# Reshaping an antibody against a Paramecium ubiquitin-like domain

A helical glutamate, hydrogen-bonded to the backbone of the antibody's heavy-chain loops, marks the modelled starting site on the ubiquitin-like domain-containing protein of Paramecium sonneborni.

Target sequence, possibly one domain of the protein: MNQNITLLISCQEKGKIYNIEIDADSLVEELIAEFTELLNASNQSVSFLYHQRRLEPKQSFRSQGVVKGSQLELILKHHGGYIIFNQNE

Starting antibody Fv: VH: QVQLVESGGGSVQPGRSLRLSCEASGFTISTGSAHWVRQPPGKGLEWVSSIYLVFNLIAYADSVKGRFTISRDNARNSLYLQMNSLRLEDTAFYYCAKSRPFTGGSPHWLYYWGQGTLVTVSS VL: QSVLTQPPSASGTPGQRVTISCSGSSSNIGSMDVYWYQQLPGTAPKLLIYRNNNRPSGVPDRFSGSRSGTSASLAISGLRSEDEADYYCAAQDSSLPARAVFGTGTKVTVL

The predicted pose of the binder on its target:
Amino acid sequence: MNQNITLLISCQEKGKIYNIEIDADSLVEELIAEFTELLNASNQSVSFLYHQRRLEPKQSFRSQGVVKGSQLELILKHHGGYIIFNQNE
Amino acid sequence: QVQLVESGGGSVQPGRSLRLSCEASGFTISTGSAHWVRQPPGKGLEWVSSIYLVFNLIAYADSVKGRFTISRDNARNSLYLQMNSLRLEDTAFYYCAKSRPFTGGSPHWLYYWGQGTLVTVSS
Amino acid sequence: QSVLTQPPSASGTPGQRVTISCSGSSSNIGSMDVYWYQQLPGTAPKLLIYRNNNRPSGVPDRFSGSRSGTSASLAISGLRSEDEADYYCAAQDSSLPARAVFGTGTKVTVL
């Protein structure tokens, strides 16, 4: 039960690095949901890369080899190829 | 059914402390974001603090930073606001608010609201 | 701390259309979704519009929202006496993670 780990999350699209603490037995989809809310990314999908491999949302961080001090890359992918209308008018 | 219930408000003198509680029922508060928003009587809404519950990101309004502390207890399904060094201008109704649970739907920021608890700071 | 600017009041007669502006900056409305809240007298705020122009279940379609540039607007068509309330816009801040900002509020009066 010593499950909380610190992670570095880099998001090149936003130019930000997040230092977070999470239970390693949490499902990756839980972090995806909170970053979606934080980044206001409802028209986008959020995913994480670890060692250039996409983490599976329905599996835990621990089961995918993520350990204390790991660095993940946050990727934003736009749905439908169009996020260009009505948001900045 | 989903409910948020605040408690712990009351009347106190300047410089004193209060601890507000917000108990959730009908969903767990272990994921998403949770918030305190206040409203001085007859005035507008003012954001006070937020916590993102899975990765523990916390922010405070400048007016309360260093005096107020947001926290949670997942086992009790509760959100807290520790308010120290209270001032006259902290007099307000304090609401807790919660993003919609992740099961079954898209997140809706500041979706669920409690009915508020009154904090009065006066001599 | 930043705030979103709204007119302090708006009014109309039953059946009219009322609009409420909400003015912000590039770090909030200019880059983040806008939410609107209705507060009936003596009650807690209630979500009215989410992500700029979406209505939660139970909100009549006479309420609509829009966002352009660094501003947002709430429109109430077919104004009814029960719409008399305070209305607040809100948004997250893209430059300061986890921060939020509310509008100054608009009291709508039905004449």
């Amino acid at each position: 039960m010593n499950q909380n780990i610190t992670l570095l999350i880099s998001c090149q699209e936003k130019g930000k690095i997040y230092n977070i603490e999470i239970d390693a037995d949490s499902l990756v989809e839980e972090l995806i949901a909170e970053f979606t809310e934080l980044l206001n990314a409802s028209n986008q999908s959020v995913s994480f890369l670890y060692h250039q491999r996409r983490l599976e949302p329905k599996q835990s961080f621990r089961s995918q080899g993520v350990v204390k001090g790991s660095q993940l890359e946050l990727i934003l992918k736009h749905h439908g190829g169009y996020i260009i209308f009505n948001q900045n008018e | 059914q989903v409910q948020l219930v605040e408690s712990g408000g009351g009347s106190v003198q300047p410089g004193r402390s209060l601890r507000l509680s917000c108990e959730a029922s009908g969903f767990t508060i272990s994921t998403g974001s949770a918030h305190w928003v206040r409203q001085p009587p007859g005035k507008g809404l003012e954001w006070v603090s937020s916590i993102y519950l899975v990765f523990n990101l916390i922010a405070y309004a400048d007016s309360v930073k260093g005096r107020f502390t947001i926290s949670r207890d997942n086992a009790r399904n509760s959100l807290y606001l520790q308010m120290n060094s209270l001032r006259l201008e902290d007099t307000a109704f304090y609401y807790c608010a919660k993003s919609r649970p992740f099961t079954g739907g898209s997140p809706h920021w500041l979706y669920y609201w409690g009915q508020g608890t009154l904090v009065t700071v006066s001599s | 701390q930043s705030v979103l600017t709204q007119p302090p009041s708006a009014s109309g007669t039953p059946g009219q259309r009322v609009t409420i502006s909400c003015s912000g900056s590039s770090s909030n409305i200019g880059s983040m979704d806008v939410y609107w809240y209705q507060q009936l007298p003596g009650t807690a705020p209630k979500l009215l519009i989410y992500r700029n122009n979406n209505r939660p279940s139970g909100v009549p379609d006479r309420f609509s929202g829009s966002r352009s540039g660094t501003s947002a607007s709430l429109a109430i068509s077919g104004l009814r006496s029960e719409d008399e309330a305070d209305y607040y816009c809100a948004a997250q801040d893209s430059s300061l993670p986890a921060r939020a900002v509310f509008g100054t509020g608009t009291k709508v009066t039905v004449l």

All structures and outcomes here are computed, and none has been confirmed by experiment. H: and L: mark the antibody's heavy and light chains, each numbered sequentially, while target residues have no prefix. Each step is compared with the reference, the best design so far.

## 1. H:p.Val54Ile, H:p.Phe55Trp and L:p.Asp33Gly

With H:p.Val54Ile, H:p.Phe55Trp and L:p.Asp33Gly, the antibody is predicted to bind far more weakly. In the reference, H:Phe55 of CDR-H2 nestles among Ile20, Leu31, Glu34, Phe35 and Leu38, H:Val54 lies against Ile22, and L:Asp33 hydrogen-bonds to Asn40. The variant cannot be placed reliably. Crowding or a lost polar contact could be responsible, but no replacement is isolated.

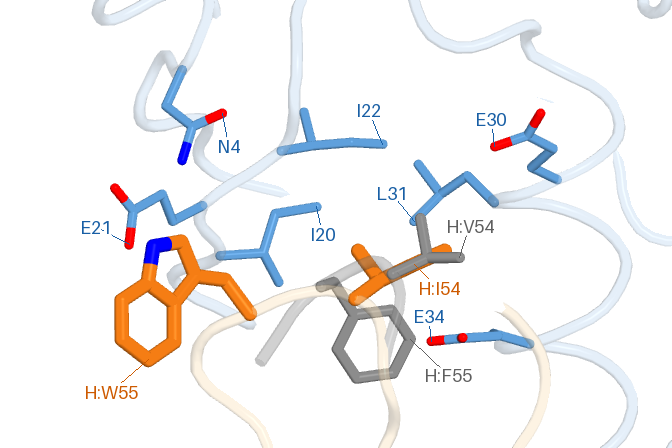
H:p.Phe55Trp and H:p.Val54Ile overlaid on the reference pose near Ile20, Ile22 and Glu34, with old side chains gray, new ones orange and target residues blue. Throughout, dashed lines are the polar contacts of just the one model drawn; the description keeps to bonds found in a majority of the models.

## 2. H:p.Gly32Lys

H:p.Gly32Lys greatly weakens predicted binding. The backbone of this CDR-H1 glycine hydrogen-bonds to Glu34, and with lysine no dependable complex emerges. Although a positive charge might seem suited to an acidic helix, there is probably too little room for the side chain.

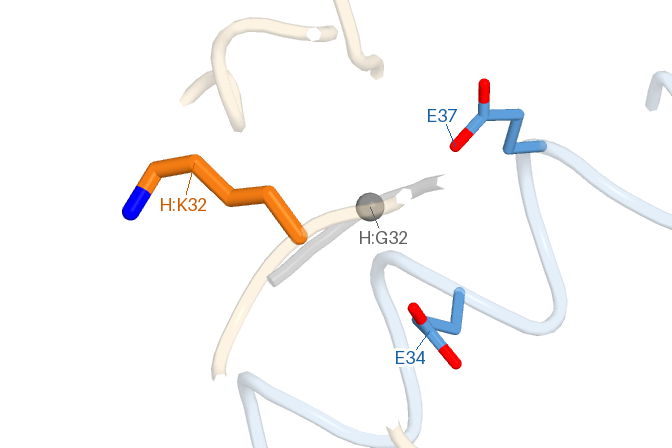
H:p.Gly32Lys beside Glu34 and Glu37.

## 3. H:p.Ser33Leu

The H:p.Ser33Leu variant is predicted to bind more tightly and becomes the reference. Serine's hydrogen bond from CDR-H1 to Glu37 goes, and leucine finds no lasting partner. The antibody shifts: H:Thr31 bonds to Glu30, while H:Val54 meets Ile20 and pairs backbone to backbone with Glu21. H:Leu53 and H:Val54 release their bonds to Glu34, and H:Phe55 leaves Leu31. The gain seems to come from this repositioning.

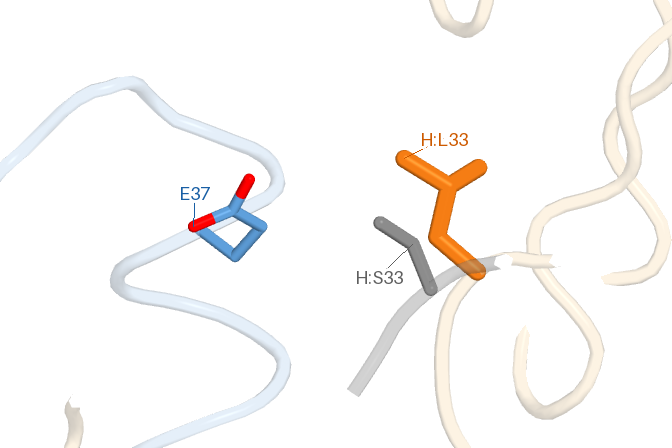
H:p.Ser33Leu beside Glu37.

## 4. H:p.Thr31Asn

After H:p.Thr31Asn, the design is predicted to bind more weakly. Either residue touches and hydrogen-bonds to Glu30, but the pose moves. H:Val54 loses Ile20 and its backbone pairing with Glu21, which new contacts with Glu30 and Glu34 apparently do not repay.

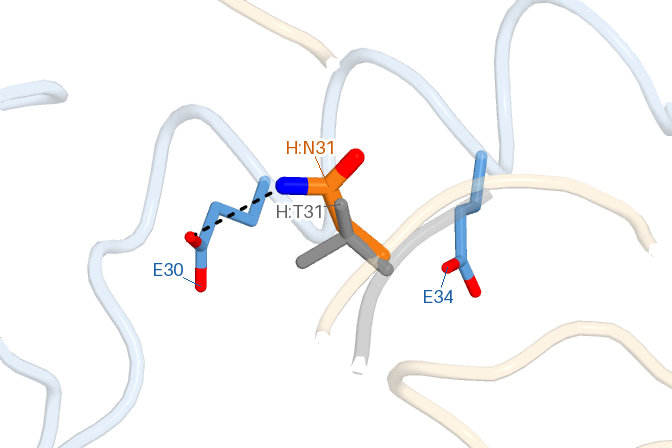
H:p.Thr31Asn near Glu30 and Glu34, with the reference overlaid on the new pose.

## 5. L:p.Pro97Leu

L:p.Pro97Leu is predicted to weaken binding. The CDR-L3 proline has no persistent contact, whereas leucine reaches Tyr18 and Leu38, and H:Leu57 also settles against Leu38. These additions do not explain the loss; perhaps proline's rigidity helps shape the loop.

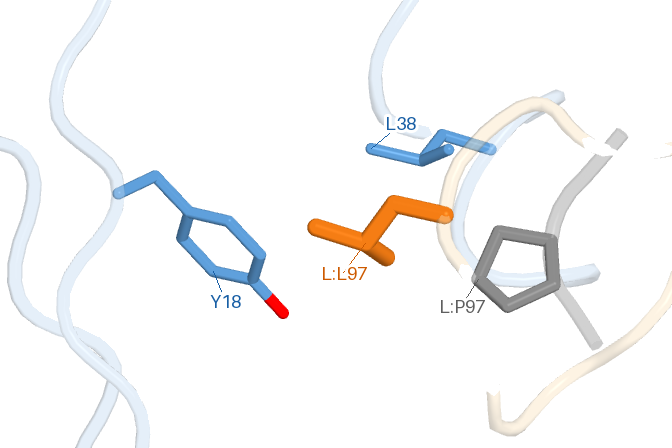
L:p.Pro97Leu beside Tyr18 and Leu38.

## 6. H:p.Val54Tyr and L:p.Tyr35Arg

Combining H:p.Val54Tyr with L:p.Tyr35Arg gives a design predicted to bind far more weakly. H:Tyr54 trades Ile20 and the Glu21 backbone bond for Ile22 and Leu31, and in the shifted pose H:Thr31 loses its bond to Glu30. Neither L:Tyr35 nor L:Arg35 consistently meets the target. The bulky ring may displace CDR-H2, though arginine could also harm indirectly.

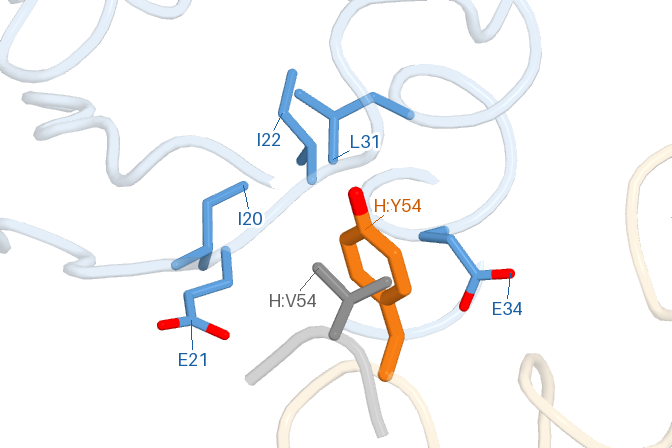
H:p.Val54Tyr among Ile20, Glu21, Ile22, Leu31 and Glu34.

## 7. H:p.Gly105Ala

H:p.Gly105Ala leaves predicted binding about the same and is not kept. The CDR-H3 glycine has no regular partner, and although the pose shifts, alanine only grazes Gln87 and Asn88. A methyl group seems to offer little at this polar edge.

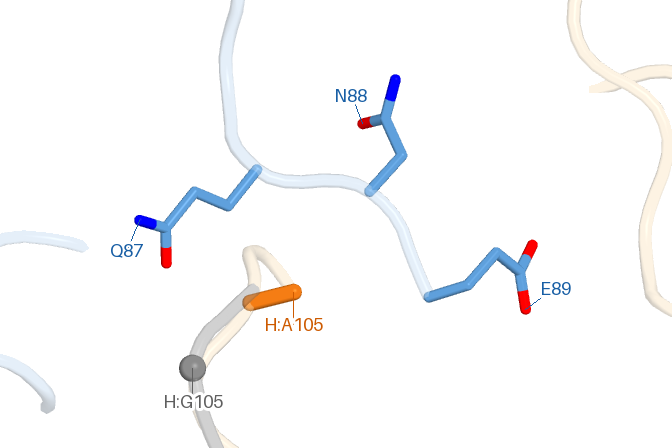
H:p.Gly105Ala near Gln87, Asn88 and Glu89, with the reference overlaid on the new pose.

## 8. H:p.Tyr52Lys

With H:p.Tyr52Lys, the antibody is predicted to bind more tightly, and lysine joins H:Leu33 in the reference. The pose shifts, but both CDR-H2 side chains rest against Leu38, so the contacts leave the gain unexplained. Attraction to nearby Glu37 is one possibility.

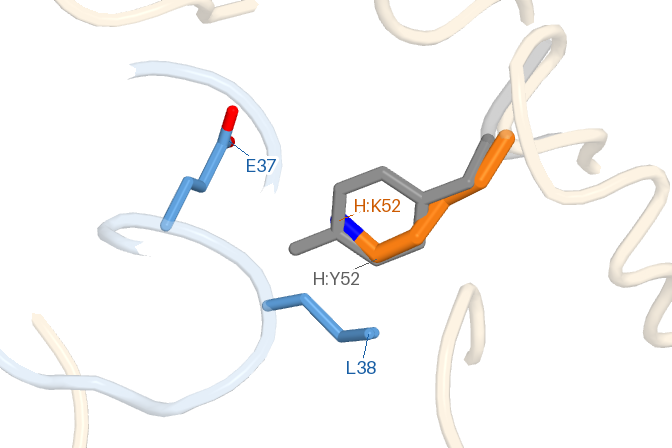
H:p.Tyr52Lys beside Glu37 and Leu38.

## 9. H:p.Phe55Met

The H:p.Phe55Met variant is predicted to bind far more weakly. Methionine retains Glu34, Phe35 and Leu38 but misses Ile20. As the antibody moves, H:Lys52 leaves Leu38 and L:Ser31 loses its backbone bond to Asn40. In this setting, a flexible chain may brace the hydrophobic patch less well than a ring.

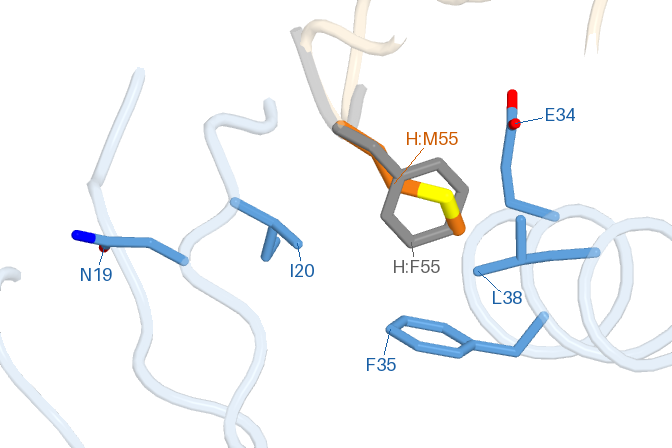
H:p.Phe55Met among Ile20, Glu34, Phe35 and Leu38.

## 10. H:p.Phe55Lys

H:p.Phe55Lys sharply lowers predicted affinity, leaving no trustworthy pose. Taking phenylalanine's place against Ile20, Phe35 and Leu38 would probably strip water from lysine's charge, a costly exchange.

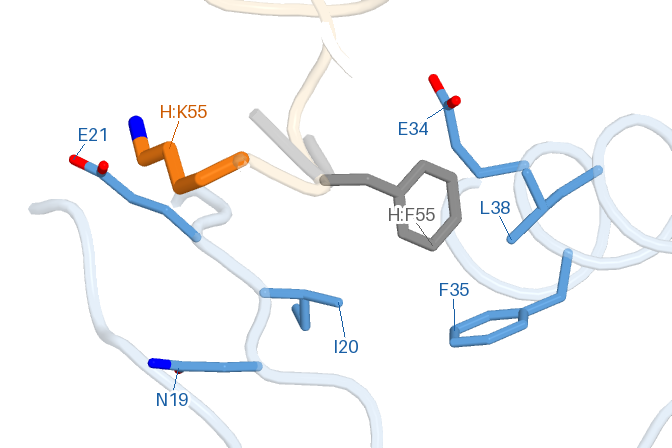
H:p.Phe55Lys overlaid on the reference pose near Ile20, Glu34, Phe35 and Leu38.

## 11. H:p.Phe55Met, H:p.Phe102Tyr and L:p.Ser95Lys

A design carrying H:p.Phe55Met, H:p.Phe102Tyr and L:p.Ser95Lys is predicted to bind far more weakly. In the reference, H:Phe102 of CDR-H3 covers Glu29, Glu30 and Ala33, while L:Ser95 of CDR-L3 has no stable contact. The variant's placement is uncertain. Methionine could suffice for the loss, given step 9, but the other replacements may contribute.

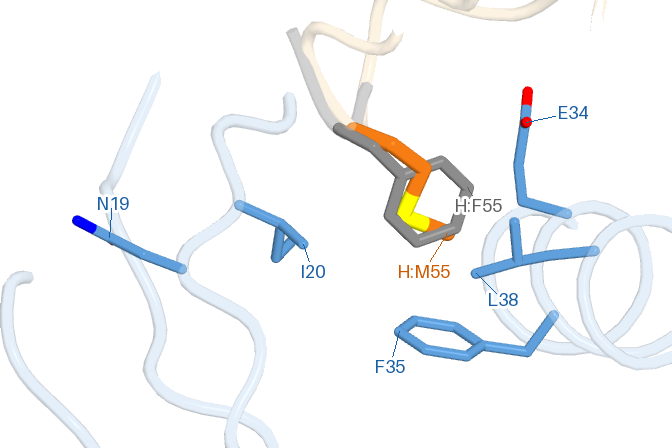
H:p.Phe55Met near Asn19, Ile20, Glu34, Phe35 and Leu38.

## 12. H:p.Leu57Gly, H:p.Pro107Leu and H:p.Tyr111Glu

Together, H:p.Leu57Gly, H:p.Pro107Leu and H:p.Tyr111Glu make predicted binding far weaker, with no reliable complex. H:Leu57 only brushes Leu38 in the reference, and the CDR-H3 residues have no firm target partners. Lost contacts thus explain little, and altered loop shape is a plausible cause.

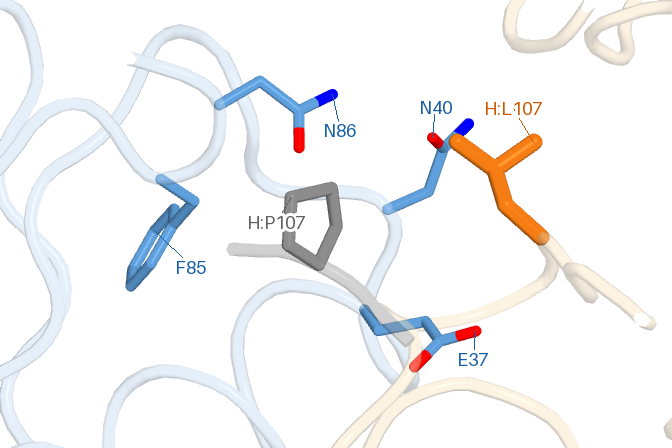
H:p.Pro107Leu overlaid on the reference pose near Glu37, Asn40, Phe85 and Asn86.

## 13. H:p.Phe102Trp

Predicted binding is essentially unchanged by H:p.Phe102Trp, so the reference stands. Tryptophan covers Glu29, Glu30 and Ala33 just as phenylalanine does, while L:Ser31 loses its bond to Asn40. This surface appears to accept a larger ring without rewarding it.

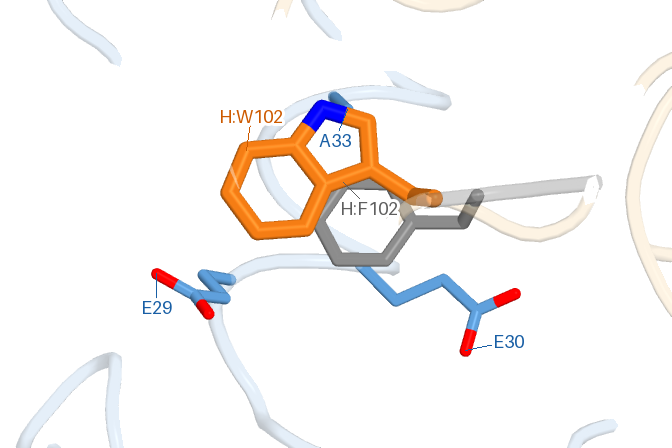
H:p.Phe102Trp beside Glu29, Glu30 and Ala33.

## 14. H:p.Lys52Tyr, H:p.Phe55Met and H:p.Phe102Tyr

With H:p.Lys52Tyr, H:p.Phe55Met and H:p.Phe102Tyr, the antibody is predicted to bind more tightly, and all three are kept. The restored H:Tyr52 spans Glu34, Glu37 and Leu38. H:Met55 retains phenylalanine's partners and adds Leu31, while H:Tyr102 keeps only Ala33. The backbones of H:Leu53, H:Val54 and H:Met55 bond to Glu34, and the contacts gained in step 3 disappear.

Methionine fares very differently here than in steps 9 and 11. It may need H:Tyr52 nearby to support this pose, although no replacement can take sole credit.

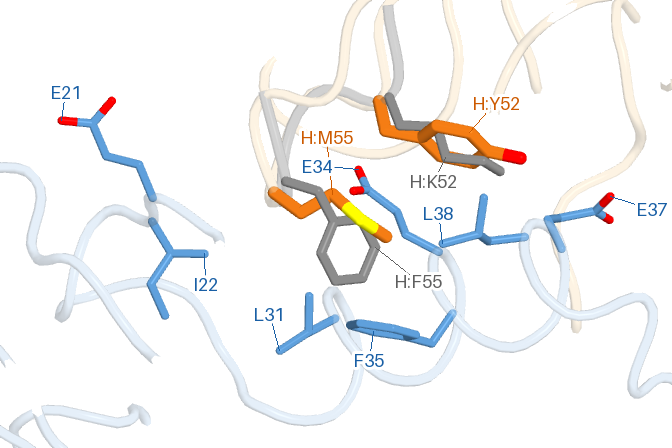
H:p.Phe55Met and H:p.Lys52Tyr near Leu31, Glu34, Glu37 and Leu38, with the previous reference overlaid on the new pose.

## 15. H:p.Leu33Ser and H:p.His108Glu

Adding H:p.Leu33Ser and H:p.His108Glu yields a design predicted to bind more tightly, which becomes the reference. Where leucine merely leans on Glu37, serine hydrogen-bonds to it, as H:Ser99 now does. H:Tyr102 gains a bond to Glu29, and the L:Asp33 backbone bonds to Asn40. Neither H:His108 nor H:Glu108 steadily engages the target. The contrast with step 3 suggests that serine's value depends on its surroundings, but the glutamate may also act indirectly through CDR-H3.

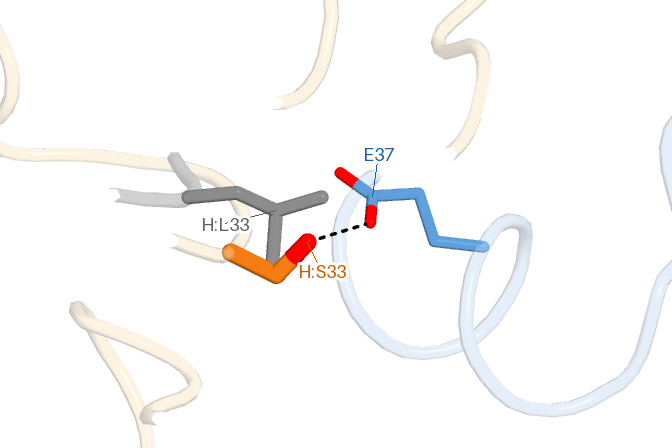
H:p.Leu33Ser beside Glu37.

## 16. H:p.Leu57Tyr

The H:p.Leu57Tyr variant is predicted to bind more weakly. This CDR-H2 position swaps Leu38 for Tyr18, and H:Tyr102 loses its bond to Glu29, though L:Asp33 gains one to Asn40. Leucine probably fits the rim of the hydrophobic patch better.

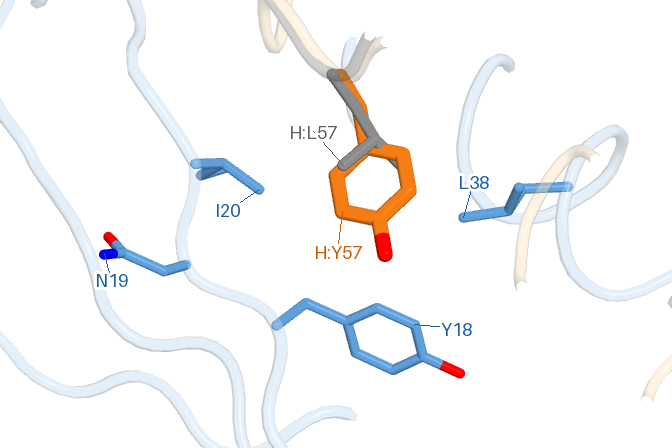
H:p.Leu57Tyr near Tyr18, Asn19, Ile20 and Leu38.

## 17. H:p.Ser99Asn

With H:p.Ser99Asn, the antibody is predicted to bind about as tightly, and serine stays. Asparagine preserves this CDR-H3 position's bond to Glu37, which also gains contacts from H:Tyr52 and H:Pro107. Meanwhile H:Tyr102 leaves Glu29 and H:Pro107 leaves Ala33, so gains and losses may cancel.

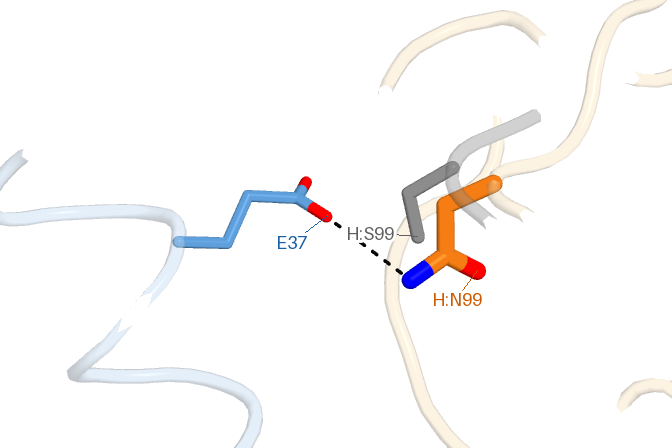
H:p.Ser99Asn beside Glu37.

## The resulting design

The best design is that of step 15, predicted to bind far more tightly than the start. Its net replacements are H:p.Phe55Met, H:p.Phe102Tyr and H:p.His108Glu.

Final sequence: VH: QVQLVESGGGSVQPGRSLRLSCEASGFTISTGSAHWVRQPPGKGLEWVSSIYLVMNLIAYADSVKGRFTISRDNARNSLYLQMNSLRLEDTAFYYCAKSRPYTGGSPEWLYYWGQGTLVTVSS VL: QSVLTQPPSASGTPGQRVTISCSGSSSNIGSMDVYWYQQLPGTAPKLLIYRNNNRPSGVPDRFSGSRSGTSASLAISGLRSEDEADYYCAAQDSSLPARAVFGTGTKVTVL

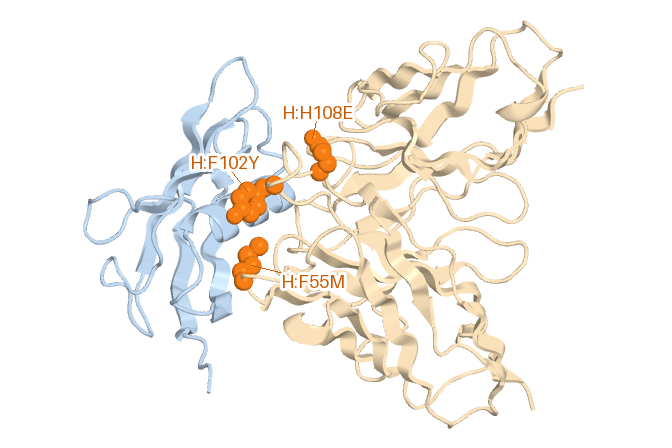
The final complex, with the target pale blue, the antibody pale orange and side chains that differ from the start as orange spheres.

## What this target wants from a binder

The predictions favor nonpolar cover for the patch formed by Ile20, Ile22, Leu31, Phe35 and Leu38. H:Met55 supplies it in company with H:Tyr52, flanked by compact H:Val54 and by H:Leu57. Alongside H:Lys52, phenylalanine is strongly preferred to methionine.

Along the acidic helix, they favor backbone hydrogen bonds to Glu34 from H:Gly32 and CDR-H2, small donors such as H:Ser33 and H:Ser99 for Glu37 in the final pose, and an aromatic residue such as H:Tyr102 over Glu29, Glu30 and Ala33. The light chain lines the edge at Lys16, Tyr18, Asn40 and Ser42.

They disfavor lysine at H:55 or H:32, asparagine at H:31, tyrosine at H:57 and leucine at L:97. Larger residues at H:54 are suspect, though tried only in combination. Extra contacts alone do not ensure tighter predicted binding, so each side chain is best judged together with its neighbors and the pose they support.